Student: The surface to be covered is a stretch of beta strand with neighbouring helices and loops, on a transposase IS200-like domain-containing protein from a Blastocatellia bacterium.

Target: MKGDYITFQDRGQPVGYLITFRSYGTWLHGDMRGSVDRNHRRYGTPLLPTSPQREARNCGLLKQSPVLLNSRQRAAVEFSIRETCHIREWSLWTLNIRTNHVHVVISSTSKPEAVLSALKANATRSMRDAGCWDNNLTPWAHGGSKRYLWTEEELASAIAYVQCDQGMPLS

Starting minibinder: MDDNDERILESLGEPAQQQFERFLKRKKKKDDDDDDDDDDKYKLAYYERMLKIYLRLQKKLIEIFGKSQ

Co-folded model of the target and the binder:
């Protein structure tokens, strides 16, 4: 039986993905876990109380104010991710929705670019349907992170990271 | 991490088992085309592996959280 069909290893299929996408204008907020970002850690600087993205907006570099998700928006995003995984038959291991980014650990036979794209698009739609995102601009930064998880150990580590290792409490 | 994020821990893993069961039911209904059997076999193997990982992962996460007390 095992030798009679193509396994997912033969197709180069990972056991899962760690998907991360950020709200618009908040790439430096996402680096807060990340006070280890070399550009933001020159003097052991305290975690940024003032958003550099807001400063860029004030200088006219951003098309809209940085997006921070409130609790209603985060609930709509969570609903969307769970619904997407249910409909598409993707295995959802865990998720973490913060004010400025979203982490999802997921298993899918789809390519991770398709997973990321669907999650972002459906989350936007869910917030609009819930009445908590009222404009035509995307609430999300371009792109996102797609980390392949090739082993059960990597999958478990990603789940633990998303659930336990956040570095900062929500403000 | 805060209390809202810990609420997510309670839902860990249920989708994998439900998805495997739904796939088995869908396979029983798909009997009008034989040329797609390789794709069904691949998906069956994939979901079987996900179910096995789900069961082992629950045990591993309990060990990890128990150590962090």
């Amino acid at each position: 039986m095992k030798g009679d069909y193509i396994t997912f290893q033969d197709r180069g299929q990972p056991v899962g993905y760690l998907i991360t996408f950020r709200s618009y204008g908040t790439w430096l907020h996402g680096d807060m876990r990340g006070s280890v970002d070399r550009n933001h850690r020159r003097y052991g600087t305290p975690l940024l109380p003032t958003s550099p993205q807001r400063e860029a907006r004030n200088c006219g570099l951003l098309k809209q104010s940085p997006v921070l998700l409130n609790s209603r928006q985060r609930a709509a995003v969570e609903f969307s991710i769970r619904e997407t995984c249910h409909i598409r038959e993707w295995s959802l291991w865990t998720l973490n929705i913060r004010t400025n980014h979203v982490h999802v650990v997921i298993s899918s036979t789809s390519k991770p670019e398709a997973v990321l794209s669907a999650l972002k698009a459906n989350a936007t739609r869910s917030m609009r349907d819930a009445g908590c995102w009222d404009n035509n601009l995307t609430p999300w930064a371009h792109g996102g992170s797609k980390r392949y998880l090739w082993t059960e150990e990597e999958l478990a580590s990603a789940i633990a990271y998303v659930q336990c290792d956040q570095g900062m409490p929500l403000s | 991490m805060d209390d809202n994020d810990e609420r997510i821990l309670e839902s860990l893993g249920e989708p994998a088992q439900q998805q495997f069961e739904r796939f088995l039911k869908r396979k029983k209904k798909k009997d009008d085309d034989d040329d797609d059997d390789d794709d069904d076999k691949y998906k069956l193997a994939y979901y079987e592996r996900m179910l096995k990982i789900y069961l082992r992962l629950q045990k591993k996460l309990i060990e990890i959280f128990g150590k962090s007390q």

Tutor: Every structure and binding outcome we discuss is computed by a prediction model, not measured.

Student: Before I order Glu21→Arg in the binder's first helix, does it hurt binding?

Tutor: Yes, predicted binding suffers. Neither version settles convincingly on the target, so contacts cannot explain why. The start remains the working design.

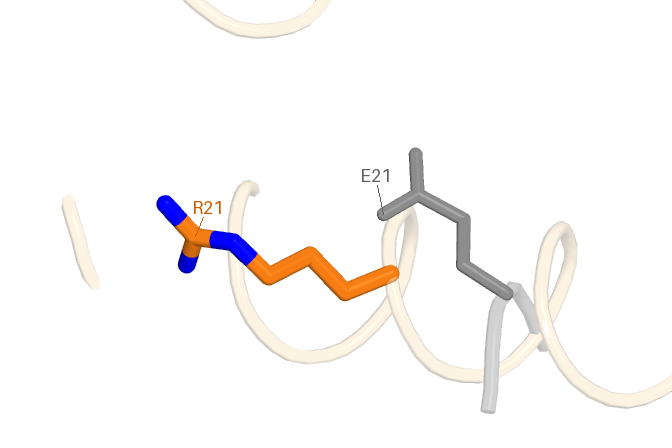
Glu21→Arg, with no target residue near enough to draw; close-ups show old side chains gray, new ones orange and target residues blue. Dashes in these pictures mark polar contacts in a single prediction; a bond that most other predictions lack is treated as absent in the text.

Student: Does Gln19→Ile/Leu61→Phe bind more or less tightly?

Tutor: More tightly, the model predicts, and a defined pose appears. Ile19 rests on the target's strand at Ser91 and Trp93, while Phe61, in the binder's second helix, meets target Ala156. Both add nonpolar surface, which plausibly anchors the helices. We keep both.

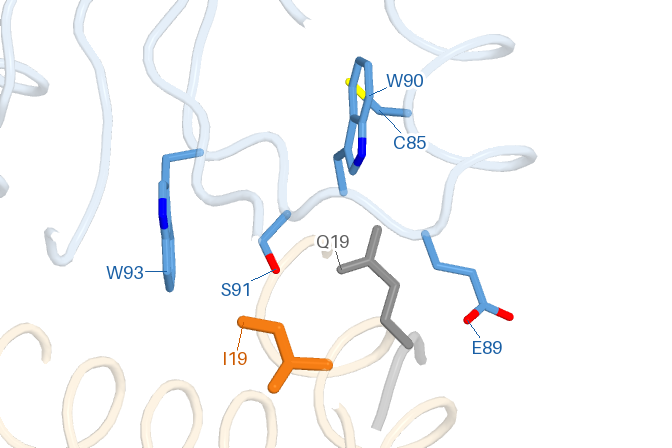
Gln19→Ile beside target Glu89, Ser91 and Trp93.

Student: My colleague thinks Ile8→Lys/Glu14→Pro/Pro15→Ala/Tyr42→His binds more poorly. Is that so?

Tutor: Yes, far more poorly in the prediction, with no reliable pose. Binder Ile8 lies against target Ala160, Gln163 and Cys164, where a charge may fit badly, and proline at 14 could disrupt the helix. We discard the set without isolating a cause.

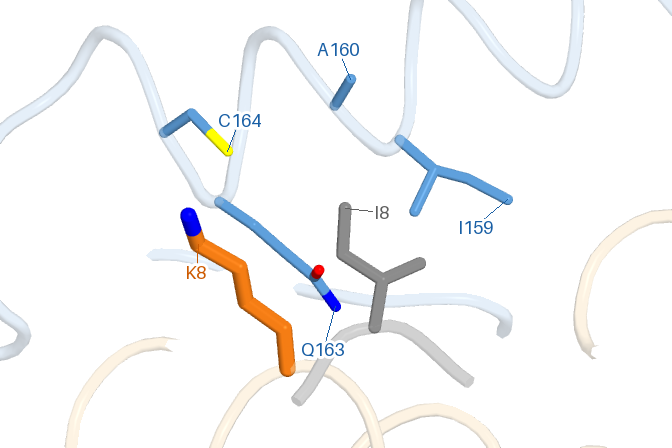
Ile8→Lys near target Ala160, Gln163 and Cys164.

Student: Would Ile8→Phe/Tyr46→Leu/Arg56→Trp/Phe61→Leu hurt?

Tutor: Yes, predicted binding drops sharply and the pose dissolves. All four positions touch the target in the working design, which we retain. Leucine, for instance, cannot reproduce binder Tyr46's hydrogen bond to the backbone of target Ser108.

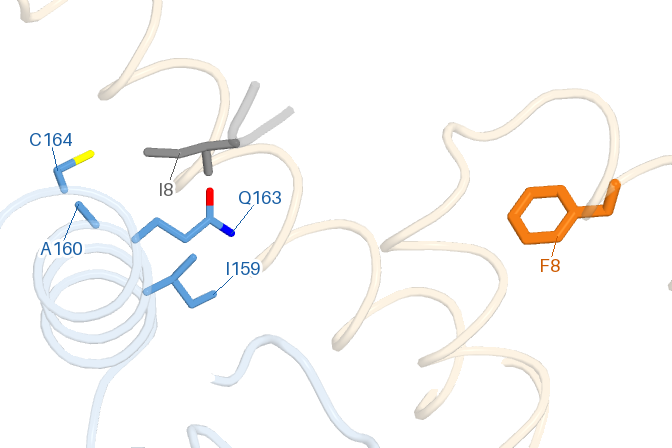
Ile8→Phe overlaid on the earlier pose, near target Ile159, Ala160 and Gln163.

Student: Is Asp3→Glu/Arg7→Lys/Ser11→Asp/Tyr54→Asn tighter or weaker?

Tutor: Much tighter, by prediction, so all four carry forward. Binder Ser11 hydrogen-bonds to target Gln163; Asp11 instead forms a salt bridge with Arg82 and hydrogen bonds to Thr94 and the Leu95 backbone. Binder Lys7 also bonds to that backbone, despite the like charge of Arg82 nearby. Glu3 reaches target Met168, and Asn54 keeps tyrosine's contact with target Trp93. The polar network probably helps, though credit belongs to the group.

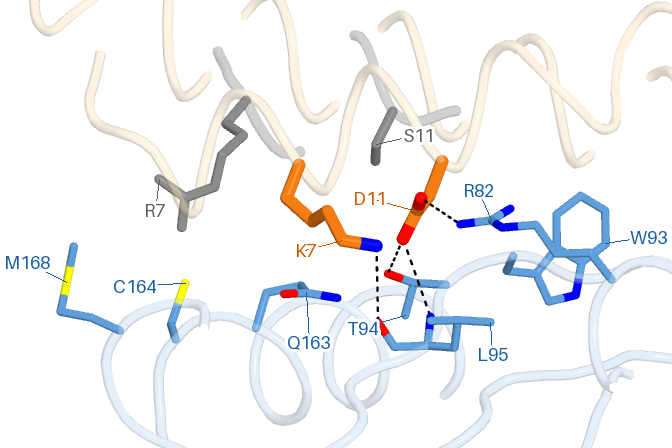
Ser11→Asp and Arg7→Lys with target Arg82, Thr94, Leu95 and Gln163.

Student: Should I expect poorer binding from Glu3→Lys/Ile8→Lys/Tyr46→Arg/Ile53→Leu?

Tutor: Yes, far poorer, with no dependable pose, so we pass. Three positive charges arrive at contact positions, and leucine reshapes the side chain lying on target Trp93 and Glu152. Lysine at binder position 8 again looks suspect, but again has company.

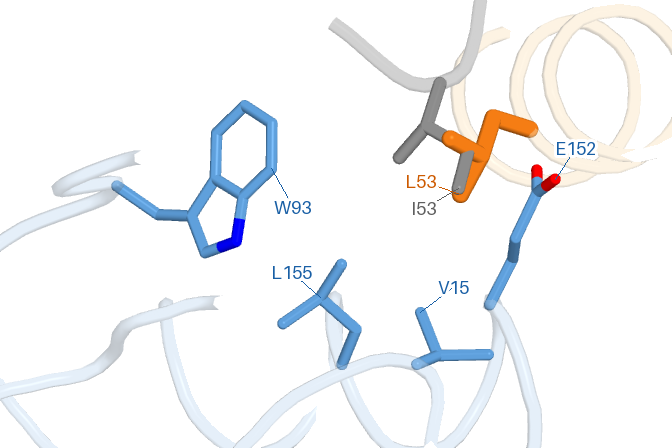
Ile53→Leu overlaid on the earlier pose, near target Trp93, Glu152 and Leu155.

Student: Does Pro15→Ala alone do harm?

Tutor: No, it is predicted to help, and joins the working design. The contact shifts from target Leu92 to Trp93, and binder Tyr47 gains a hydrogen bond to target Glu89, though a few other contacts lapse. Alanine restores the backbone hydrogen that proline lacks, which may steady the first helix.

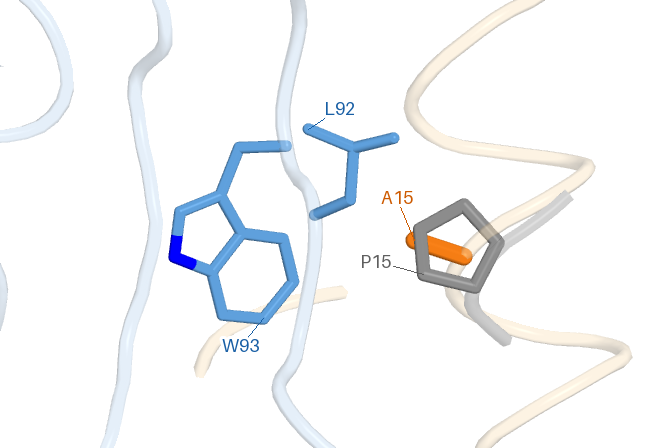
Pro15→Ala beside target Leu92 and Trp93.

Student: Is Glu48→Lys stronger or weaker?

Tutor: About equal, as modelled. Neither side chain at this second-helix position holds a lasting target contact, which probably explains why reversing the charge matters little. Glu48 stays.

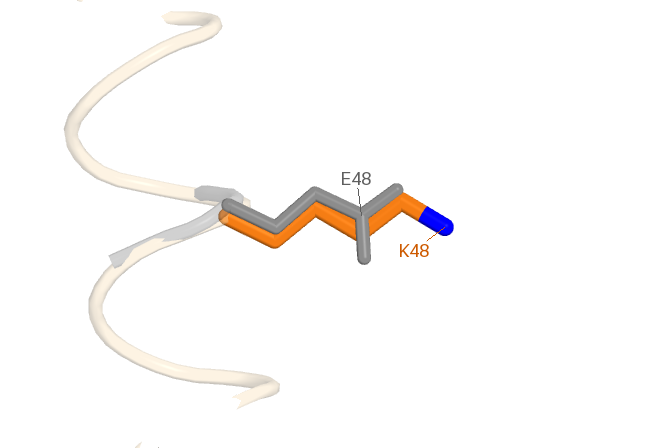
Glu48→Lys, with no target residue close enough to draw.

Student: Is my colleague right to doubt Ile8→Leu/Arg26→Ser/Ile53→Met/Leu57→Phe?

Tutor: Yes, predicted binding is far worse, although a pose survives. Leu8 keeps its partners, and Met53 and Phe57 each touch more of the target, but Ser26 loses the salt bridge to target Glu89. Binder residues 4 and 7 also slip off target Gln163. More contact need not mean better fit, and we keep none of these.

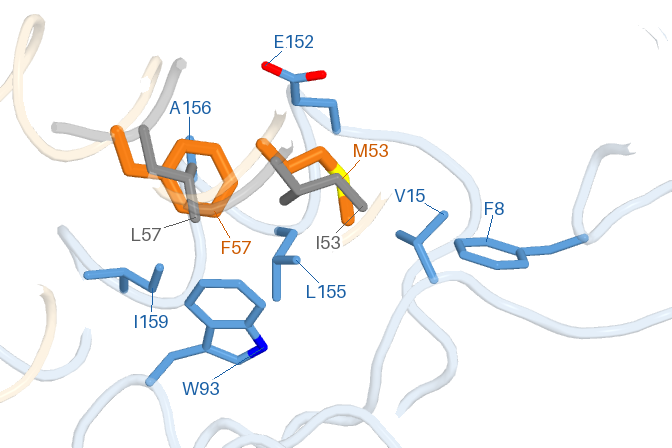
Leu57→Phe and Ile53→Met near target Trp93, Glu152, Leu155 and Ile159.

Student: Would ordering Glu14→His/Arg22→Lys/Arg26→Gln/Tyr42→Phe cost me binding?

Tutor: Heavily, the model says, and no clear pose remains. The set removes the charges behind two salt bridges, binder Glu14 to target Arg82 and binder Arg26 to target Glu89. It also replaces Arg22, which bonds to the target backbone at Cys85, Glu89 and Trp90. The losses may add up; we drop it.

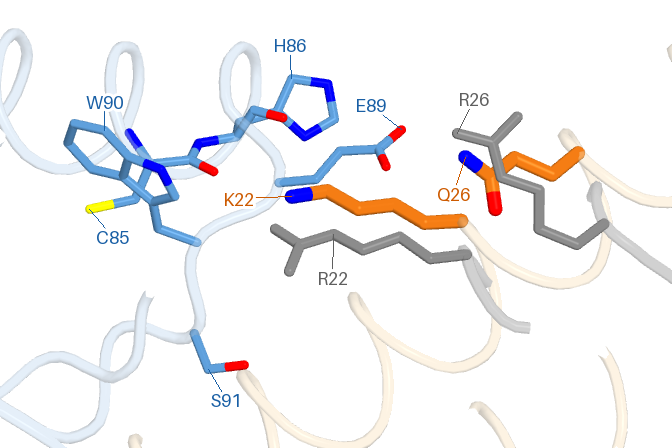
Arg22→Lys and Arg26→Gln overlaid on the earlier pose, near target Cys85, Glu89 and Trp90.

Student: Which way does Asn4→Thr/Lys7→Thr/Arg49→Ile/Leu57→Phe move binding?

Tutor: Far down, in the prediction, leaving no settled pose, so it is dropped. Binder Asn4 and Lys7 both touch target Gln163, and threonine favors helices poorly. Leu57 nestles among target Trp93, Leu155, Ala156 and Ile159, where phenylalanine may be too bulky, though it is never tested alone.

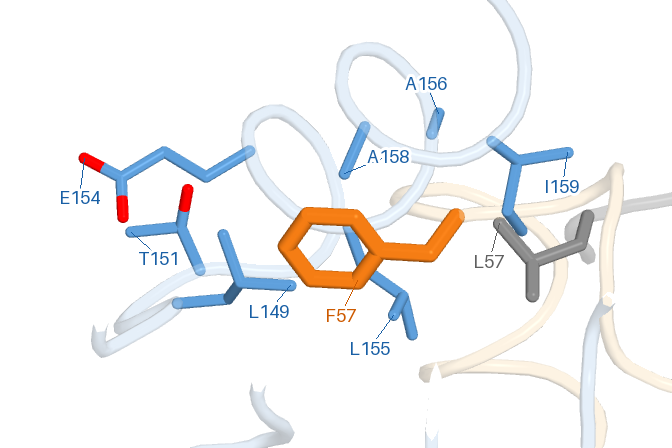
Leu57→Phe overlaid on the earlier pose, near target Leu155, Ala156 and Ile159.

Student: Is it true that Tyr46→Lys binds more poorly?

Tutor: Yes, this single replacement is predicted to be far worse, and the pose is lost. Binder Tyr46 rests on Thr109 in a target loop. Perhaps a positive charge is unwelcome there; so small a contact hardly explains the drop. Tyrosine stays.

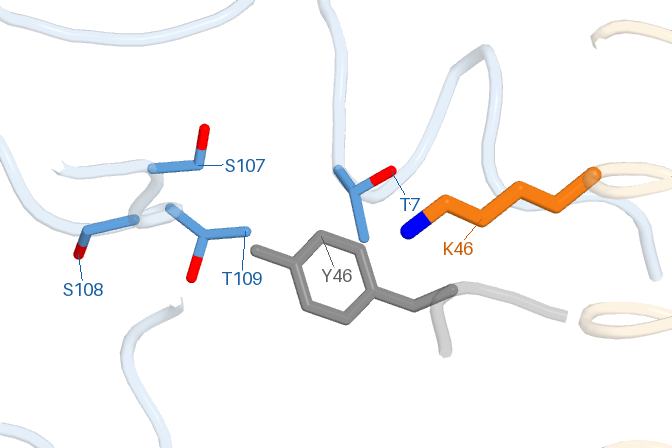
Tyr46→Lys overlaid on the earlier pose, near target Ser108 and Thr109.

Student: Does Asn4→Ala/Gln18→Glu/Arg22→Asn/Met50→His hurt?

Tutor: No, predicted binding improves, making this the working design. Glu18 gains a hydrogen bond to target His86. Where Met50 only grazes the strand, His50 bonds to target Ser91 and lies against Trp93. Ala4 gives up a hydrogen bond but fits against target Gln163 and Cys164, while Asn22 touches target Glu89 without arginine's backbone bonds. The gains apparently outweigh the losses.

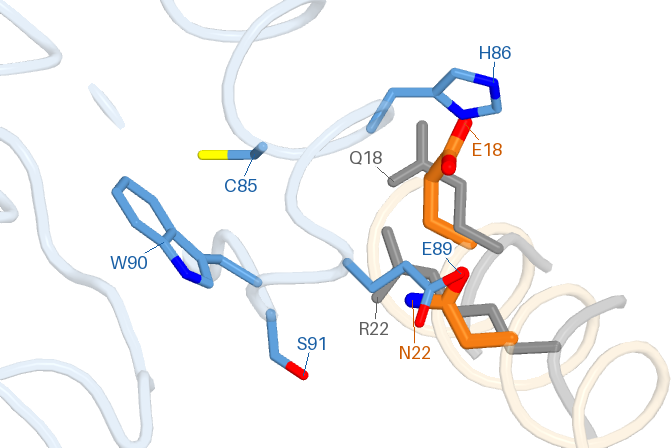
Arg22→Asn and Gln18→Glu near target Cys85, His86 and Glu89.

Student: Is Asp11→Tyr/Asn22→Lys/Arg49→Lys/Leu57→His tighter or looser?

Tutor: Far looser, by prediction, with no trustworthy pose. Tyrosine cannot replace Asp11's salt bridge to target Arg82, and histidine brings polarity to Leu57's nonpolar seat by target Trp93 and Leu155. Either could be responsible, and we reject the set.

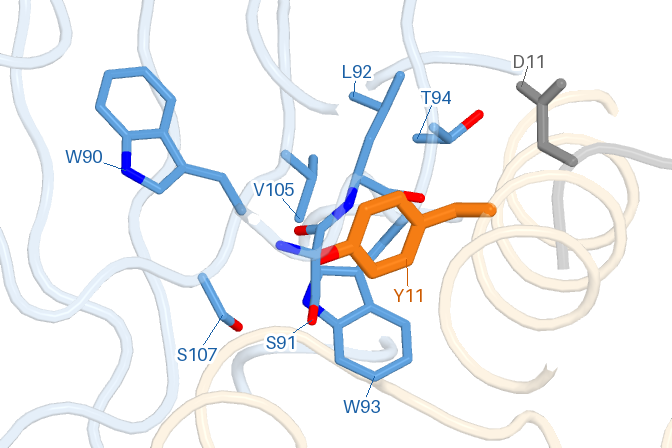
Asp11→Tyr overlaid on the earlier pose, near target Leu92, Trp93 and Thr94.

Student: My colleague expects Lys30→Asp to weaken binding. Do you?

Tutor: No, modelled binding is comparable. Neither residue engages the target consistently from this first-helix position, and Lys30 stays.

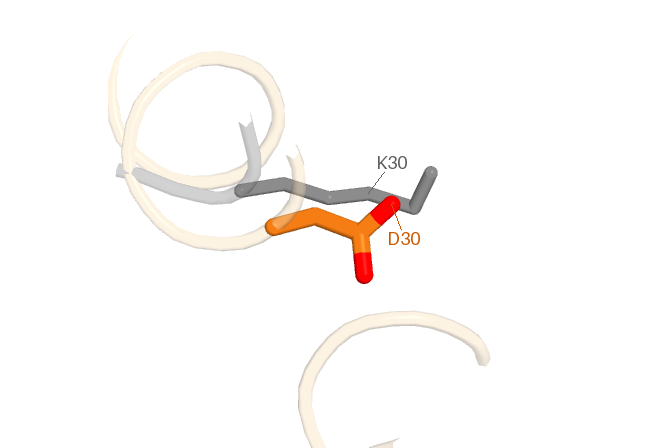
Lys30→Asp, with no target residue within drawing range.

Student: Would Glu14→Ile/Tyr46→Thr hurt?

Tutor: No, it is essentially neutral in the prediction, and is not adopted. Ile14 loses the salt bridge to target Arg82, and Thr46 lets go of target Ser108 and Thr109, while binder Tyr47 gains a hydrogen bond to target Glu89. The old contacts seem dispensable, so lysine's effect at 46 probably reflects more than losing tyrosine.

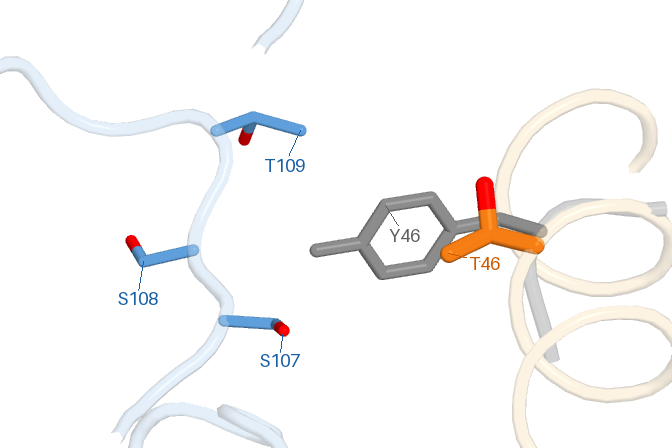
Tyr46→Thr near target Ser107, Ser108 and Thr109.

Student: Which design is best overall?

Tutor: The one completed by Asn4→Ala/Gln18→Glu/Arg22→Asn/Met50→His, which has a confident modelled interface and is predicted to bind far better than the start.

Its sequence: MDEADEKILEDLGEAAQEIFENFLKRKKKKDDDDDDDDDDKYKLAYYERHLKINLRLQKKFIEIFGKSQ

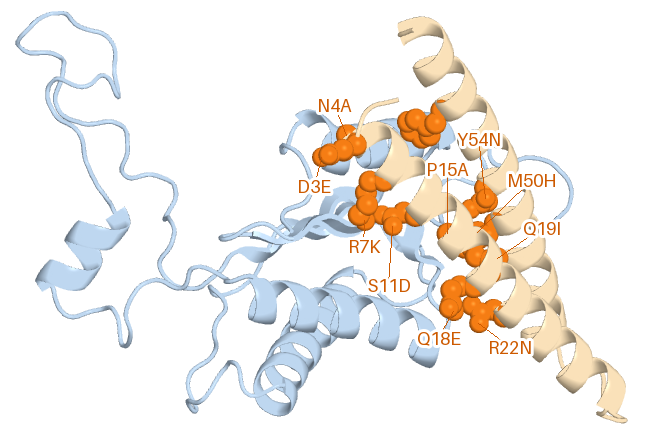
The final complex, with the target pale blue, the binder pale orange and side chains differing from the start as orange spheres.

Student: So what does this target want from a binder?

Tutor: The predictions favor nonpolar packing bordered by matched polar groups. Binder Ile19, His50, Ile53, Asn54 and Leu57 surround target Trp93, while Ala4, Ile8 and Phe61 cover the target helix from Ala156 to Cys164. At the edges, they favor an acid at binder position 11 for target Arg82 and Thr94, hydrogen-bonding side chains at 18 and 50 for target His86 and Ser91, and probably arginine at 26 for target Glu89. Alanine is preferred to proline at 15, and positions 30 and 48 tolerate charge reversal.

They disfavor lysine at binder position 46 and, less certainly because those replacements come in groups, charge or bulk at 8 and aromatic rings at 11 and 57.